# Designing a minibinder against Thermotoga Mini-ribonuclease 3

A protein surface that mixes hydrocarbon with charge poses a double problem: a binder must shield the nonpolar side chains from water while leaving the neighboring polar groups with partners. The site on Mini-ribonuclease 3 from Thermotoga was such a surface, largely helical, with leucines and a valine set among acids, arginines and asparagines. All structures here were computed rather than measured, so every effect on binding is a prediction.

Target sequence: MEKLFRFEAEPEKLPPAVLAYLGDAVLELIFRSRFTGDYRMSVIHERVKEHTSKHGQAWMLENIWNLLDEREQEIVKRAMNSKAAKRHGNDPTYRKSTGFEALIGYLFLKREFDRIEELLRVVMDLESLRKKNPGGSAQE

Starting binder, 73 residues: QEYFGFSERQLRDLLNDPEYRAFYLRAYRLFLRRARREAKDGGSETRRERRREERRIRRYEEIIKFLERLERQ

Here is the predicted structure of the unmutated complex.
């Protein structure tokens, strides 16, 4: 499978838009694959959209921000400040989603697949915890 | 410093939700262990790279100490 992909030794030198473009596809593939077990397309589509929408990706970025190293944070910041990220009326949610996608594209091109997995596992496990206890402390 | 870049919502959750706090404490401990292993195995090739990894490790350690203080109430 990996022979079908091109990787990059220095993906930090690529334009942020290129990184985000790739990251969008990587995330879509991951979540579509993860939710095929639901069988019904309407359920699969909704589950995937929860994770690939600008709001879902912005939420994921917020919850992993402090787990990122300085290089990873710089990739995100550069993408959030790029021309591509600002073309949607400088919407902060769109900028964050572009930043998250650029991070994933960067990690993919460096072959950091275990890093992608561990970061996504944190947010998916957190999502599961929050669904079991909506609002958490507010319910008590 | 106790700001660590958490949002106000995240800080409220860490203060008021023991399950949320326990979840993040486990996550930071796992990531710290990995970061230390990578630093020991020669993942940093330059002085700048080595110092960046050291700063990340210190940041994880400080966040873990903060979360442990919250556990003590």
């Amino acid at each position: 499978m990996e022979k079908l992909f091109r990787f990059e030794a220095e993906p930090e030198k690529l334009p942020p838009a290129v990184l985000a473009y790739l990251g969008d596809a990587v995330l879509e593939l991951i979540f579509r694959s993860r939710f095929t077990g639901d069988y019904r397309m309407s359920v699969i589509h909704e589950r995937v959209k929860e994770h690939t929408s600008k709001h879902g990706q912005a939420w994921m970025l917020e919850n992993i921000w402090n787990l990122l190293d300085e290089r990873e944070q710089e990739i995100v910041k550069r993408a959030m400040n790029s021309k591509a990220a600002k073309r949607h009326g400088n919407d902060p949610t769109y900028r964050k989603s572009t930043g998250f996608e650029a991070l994933i594209g960067y990690l993919f091109l460096k072959r950091e697949f275990d890093r992608i997995e561990e970061l996504l596992r944190v947010v998916m496990d957190l999502e599961s915890l929050r669904k079991k206890n909506p609002g958490g402390s507010a319910q008590e | 410093q106790e700001y660590f870049g958490f949002s106000e919502r995240q800080l409220r959750d860490l203060l008021n939700d023991p399950e949320y706090r326990a979840f993040y404490l486990r996550a930071y401990r796992l990531f710290l262990r990995r970061a230390r292993r990578e630093a020991k195995d020669g993942g940093s090739e330059t002085r700048r790279e080595r110092r960046r990894e050291e700063r990340r490790i210190r940041r994880y350690e400080e966040i873990i100490k903060f979360l442990e203080r919250l556990e003590r109430q």

The binder's first helix and the loop before it met the target around Glu62, Asn66 and Arg130. Its second helix lay across target Leu67, Val122, Leu126 and Leu129, and its third approached target Leu67, Glu70 and Arg71. Each new design was made from the best design so far and compared with it. All swaps refer to the binder.

## The third helix and the charged rim

The first design carried R56V. Binder Arg56 lay close to target Arg115, an apparently unfavorable pairing of positive charges. The swap was expected to weaken the complex greatly, and it was dropped. No reliable binding pose emerged. Valine favors helices less than arginine does, which may have outweighed any relief from repulsion.

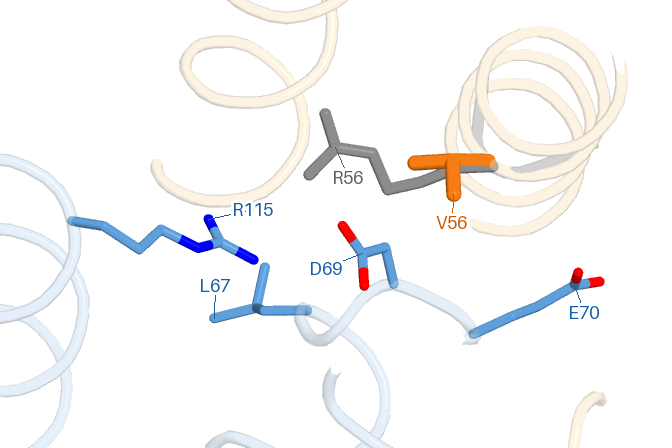
R56V laid onto the earlier pose, with the old side chain gray, the new one orange, and target Leu67, Asp69, Glu70 and Arg115 blue. Only one of the repeated predictions is pictured each time, with dashes for its possible hydrogen bonds; the discussion ignores those that don't recur across predictions.

Binder Arg52 had a similar neighbor in target Arg71. With R52D, the binder likely ranked below the best design so far, and the swap was set aside. Its placement on the target became uncertain. Aspartate might have suited Arg71, but it would also have brought negative charge toward target Glu70.

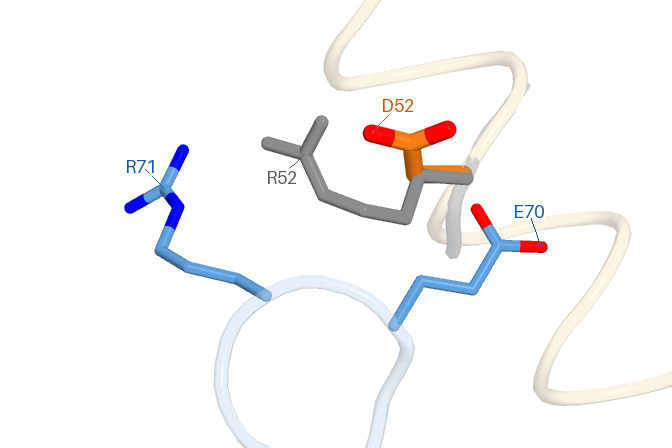
R52D laid onto the earlier pose beside target Glu70 and Arg71.

Next came F6L/E53D. Binder Phe6, in the opening loop, only grazed target Asn66, while Glu53 in the third helix had no steady partner. Predicted binding was sharply diminished, and neither swap was kept. The model settled on no convincing pose, a result that such sparse original contacts did not explain.

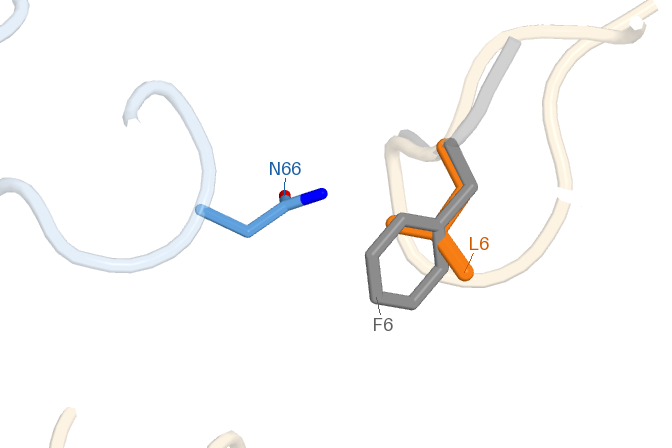
F6L near target Asn66.

In E19D/R34P/R52M, binder Glu19 had packed against target Leu129 and hydrogen-bonded to Asn133, Arg34 had formed a salt bridge with target Glu118, and Arg52 had faced target Arg71. Where these swaps were made, predicted affinity fell steeply, and all were discarded. No dependable pose remained. Proline, which lacks a backbone amide hydrogen, may have disrupted the second helix, though its effect could not be separated from the others.

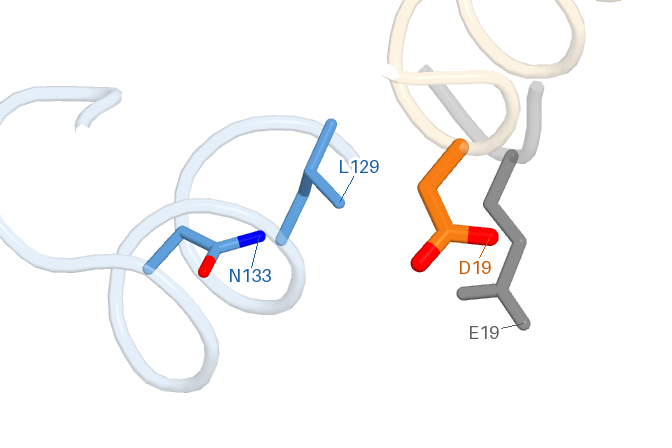
E19D beside target Leu129 and Asn133.

Binder Arg48, in the third helix, had no steady contact with the target. When introduced, R48D improved predicted binding, and this became the best design so far. Asp48 had no partner either, but binder Ile63 now packed against target Asn66. The benefit was probably indirect, perhaps from easing repulsion within an arginine-rich helix.

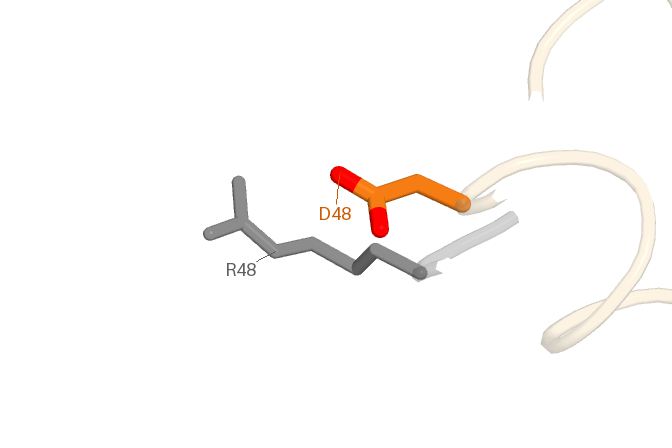
R48D, with no target residue close enough to be drawn.

The swap I63T altered the residue that now rested on target Asn66. It was expected to weaken the complex severely, so isoleucine stayed. Thr63 made no steady contact, and binder Phe4 lost its backbone hydrogen bond to Asn66. A smaller, more polar side chain apparently could not supply the same packing.

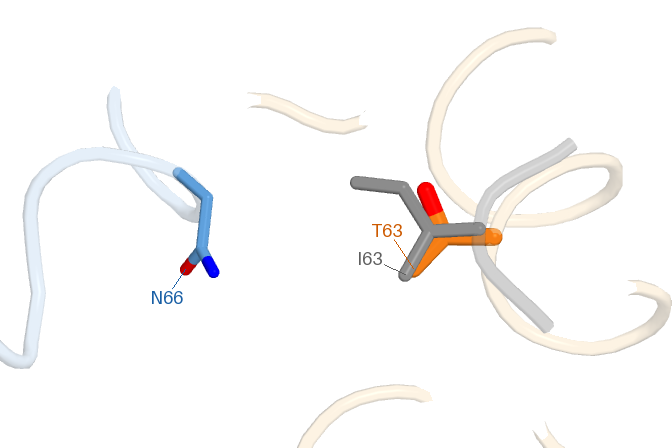
I63T beside target Asn66.

## The first helix and the hydrophobic center

The next design combined D13E/E49D/E71A. Binder Asp13, paired with target Arg130 at the start, now only brushed target Ala138; binder Glu49 and Glu71 had no steady partners. With these swaps, the binder likely ranked far below the best design so far, and the set was rejected. Its pose was unresolved, and the contacts offered no explanation.

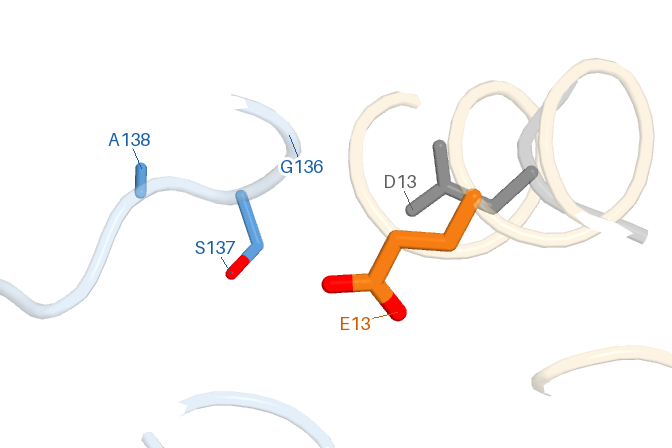
D13E near target Gly136, Ser137 and Ala138.

In D13E/A27V/R55K, binder Asp13 again began near target Ala138, Ala27 in the second helix lacked a steady contact, and Arg55 packed and formed a salt bridge with target Glu70. Predicted binding was enhanced, making this the best design so far.

Val27 packed against target Leu67 and Val122, Lys55 kept the salt bridge, and Glu13 had no steady partner. Elsewhere, binder Arg9 gained a hydrogen bond to target Asn63, while Phe31 lost touch with target Leu119. Filling nonpolar space with valine was a plausible source of the gain, but no design tested it alone.

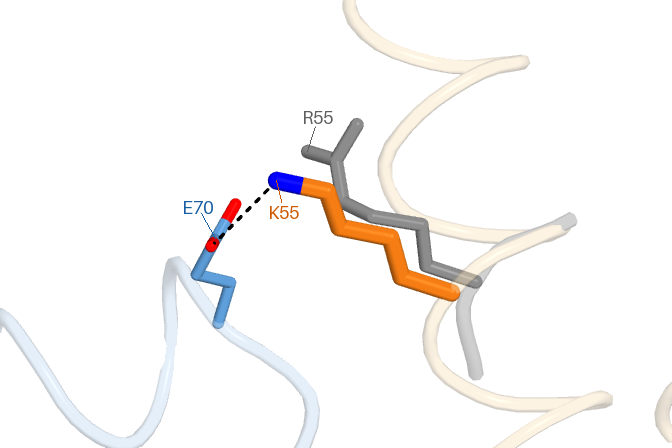
R55K beside target Glu70.

The pair E2R/Y28N changed binder Glu2, which had no steady partner, and Tyr28, which packed against target Asn66 and Leu67. Where these swaps were made, predicted affinity was roughly preserved, and they were not adopted. Asn28 scarcely reached either residue, and Arg2 found no partner. Other contacts shifted, with binder Phe6 settling on target Asn66 and Glu13 pairing with target Arg130, which may have offset the lost ring.

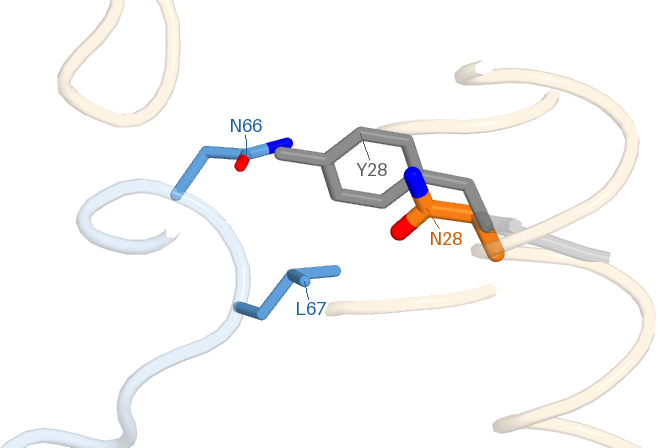
Y28N near target Asn66 and Leu67.

Binder Tyr28 changed again in Y28F/R34K, together with Arg34, which both packed against target Glu118 and formed a salt bridge with it. When introduced, the pair had little effect on predicted binding and was not retained. Phe28 kept the packing on target Asn66 and Leu67, suggesting that the hydroxyl was dispensable. Lys34 kept the salt bridge but not the packing.

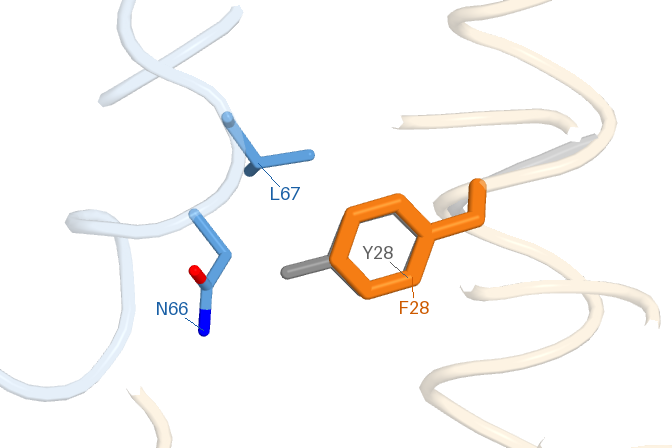
Y28F against target Asn66 and Leu67.

## The acidic partners and the aromatic patch

Before R52L/K55R, binder Arg52 lay against target Glu70 and Arg71, and Lys55 paired with Glu70. The swaps were expected to leave the complex about as stable, and the best design so far stood. Leu52 packed against target Asp69, Glu70 and Arg71, while Arg55 added packing to its salt bridge. Position 52 thus seemed able to work through hydrocarbon contact, at least alongside Arg55.

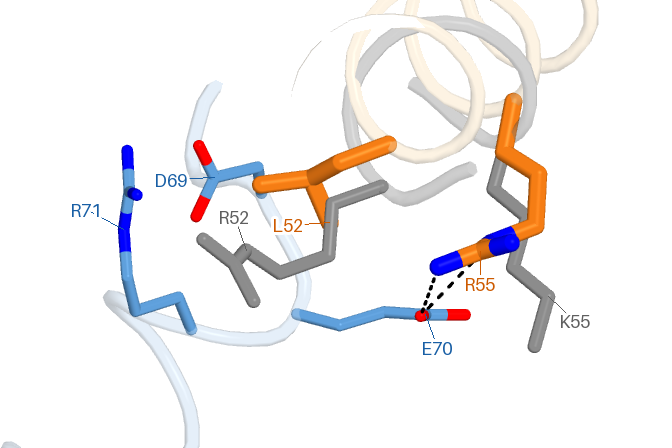
R52L/K55R beside target Asp69, Glu70 and Arg71.

The swap R34K was then made alone, at the binder arginine that leaned on and paired with target Glu118. With it, the binder likely ranked below the best design so far, so arginine stayed. Lysine again kept the salt bridge and lost the packing, suggesting that arginine's broad guanidinium group offered more than charge. Phe28 may have compensated in the earlier pair, though its own contacts did not show how.

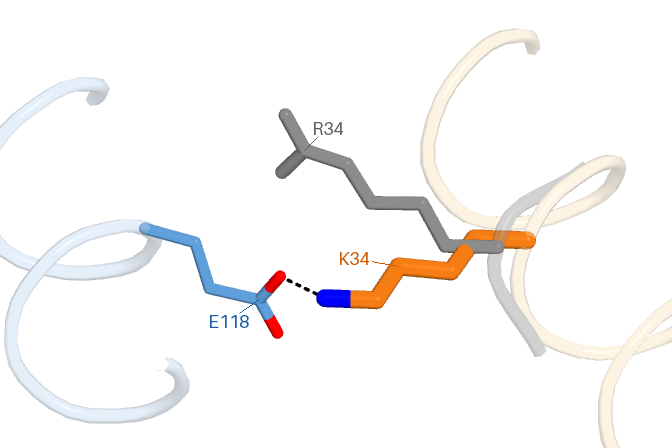
R34K beside target Glu118.

The design Y20N/F23N/K55N altered a broad area. Binder Tyr20 had covered target Leu126, Leu129 and Arg130; Phe23 had covered target Val122, Asp125, Leu126 and Leu129; and Lys55 had paired with target Glu70. Predicted binding was greatly diminished, and the swaps were abandoned.

The binder shifted on the target. Asn20 and Asn55 had no steady contacts, and Asn23 packed only against target Leu129. Small polar amides probably covered the leucines poorly, although the lost salt bridge may have shared the blame.

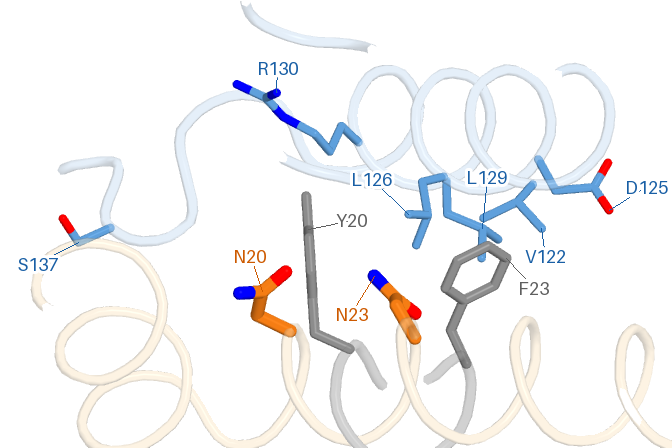
Y20N/F23N near target Val122, Asp125, Leu126, Leu129 and Arg130.

## The loops and the periphery

In E2R/L67I, neither original residue, binder Glu2 in the opening loop or binder Leu67 in the third helix, had a steady target contact. Where these swaps were made, predicted affinity climbed, and this became the best design so far.

The new side chains also lacked steady partners. However, binder Arg9 now packed on target Trp59, Asp17 hydrogen-bonded to target Asn133, and Tyr20 bonded to that residue's backbone. Binder Gln10 lost its bond to target Asn63, and Phe23 its contact with target Val122. The swaps may have adjusted how the helices sat, but neither could be credited alone.

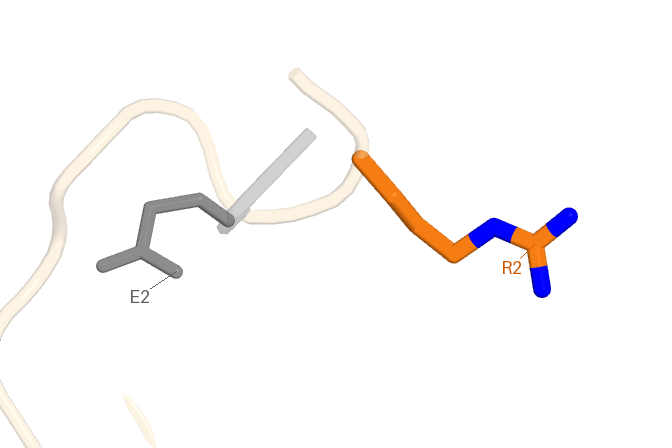
E2R with the old binder laid onto the new pose and no target residue close enough to be drawn.

The set L14M/N16H/D17N changed binder Leu14 and Asn16, first-helix residues without steady partners, and the loop residue Asp17, which bonded to target Asn133. When introduced, it impaired predicted binding and was left behind. Met14 and His16 found no partners, and Asn17 barely reached Asn133. The links from binder Arg9 to target Trp59, Gln10 to the target Glu62 backbone, and Tyr20 to the Asn133 backbone also disappeared. Losing a charged hydrogen-bond acceptor may have contributed.

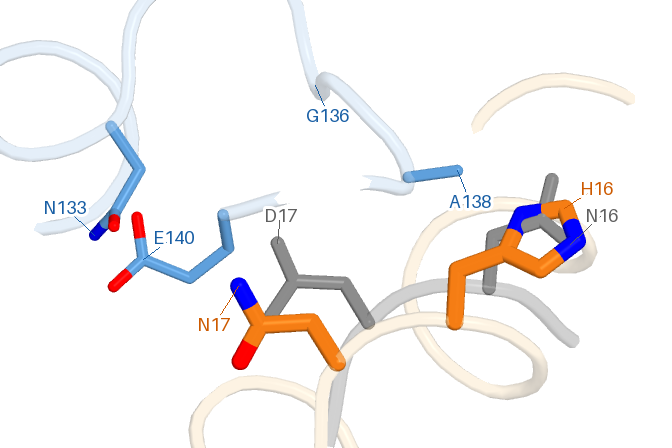
N16H/D17N near target Asn133, Gly136, Ala138 and Glu140.

Binder Leu15, also in the first helix, had no steady target contact. L15K was expected to leave the complex essentially unchanged and was not carried forward. Lys15 likewise stayed clear of the target, which probably explained the tolerance. A distant salt bridge appeared between binder Arg51 and target Glu70, without evident benefit.

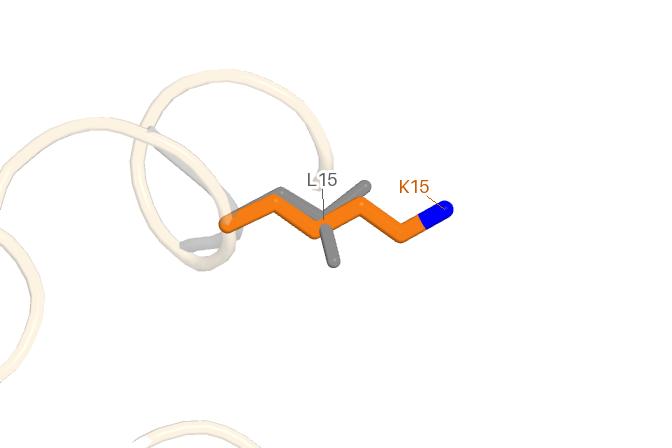
L15K, with no target residue close enough to be drawn.

Binder Phe4, in the opening loop, by now only skimmed target Asn66. With F4N, the binder likely ranked alongside the best design so far, which was retained. Asn4 made equally faint contact, suggesting that the ring had contributed little there.

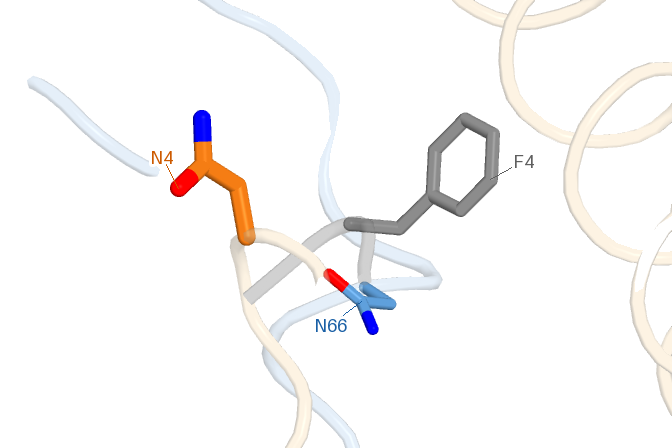
F4N near target Asn66.

## What this target wants from a binder

The best design overall carried E2R/D13E/A27V/R48D/R55K/L67I. It was predicted to bind far better than the starting design, with a confidently modeled interface.

Final binder: QRYFGFSERQLRELLNDPEYRAFYLRVYRLFLRRARREAKDGGSETRDERRREEKRIRRYEEIIKFIERLERQ

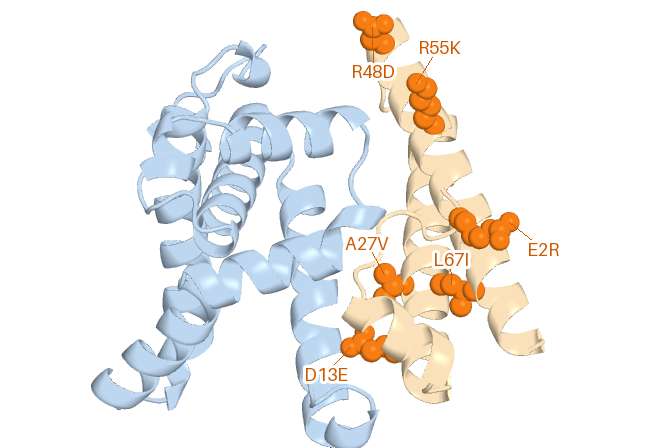
The final complex, with the target pale blue, the binder pale orange, and side chains that differ from the start as orange spheres.

The predictions favored a nonpolar face on the binder's second helix: aromatic Tyr20 and Phe23 over target Leu126 and Leu129, with Val27 and Phe31 against target Leu67 and Val122. From the third helix, Tyr60 met target Leu67, and hydrophobic Ile63 rested on target Asn66. Binder positions 4, 15 and 28 appeared more tolerant.

Around this center, the models favored matched polar groups: arginine at binder position 34 for target Glu118, lysine or arginine at 55 for target Glu70, and Asp17 and Glu19 for target Asn133. In the final model, binder Arg9 also paired with target Glu62, and Glu13 with target Arg130.

The predictions argued against threonine at binder position 63, aspartate at 52 and valine at 56 and, less directly, against proline in the second helix or small polar residues at 20 and 23. Nearby like charges were not reliable signs of a defect, and residues away from the interface could still change predicted binding.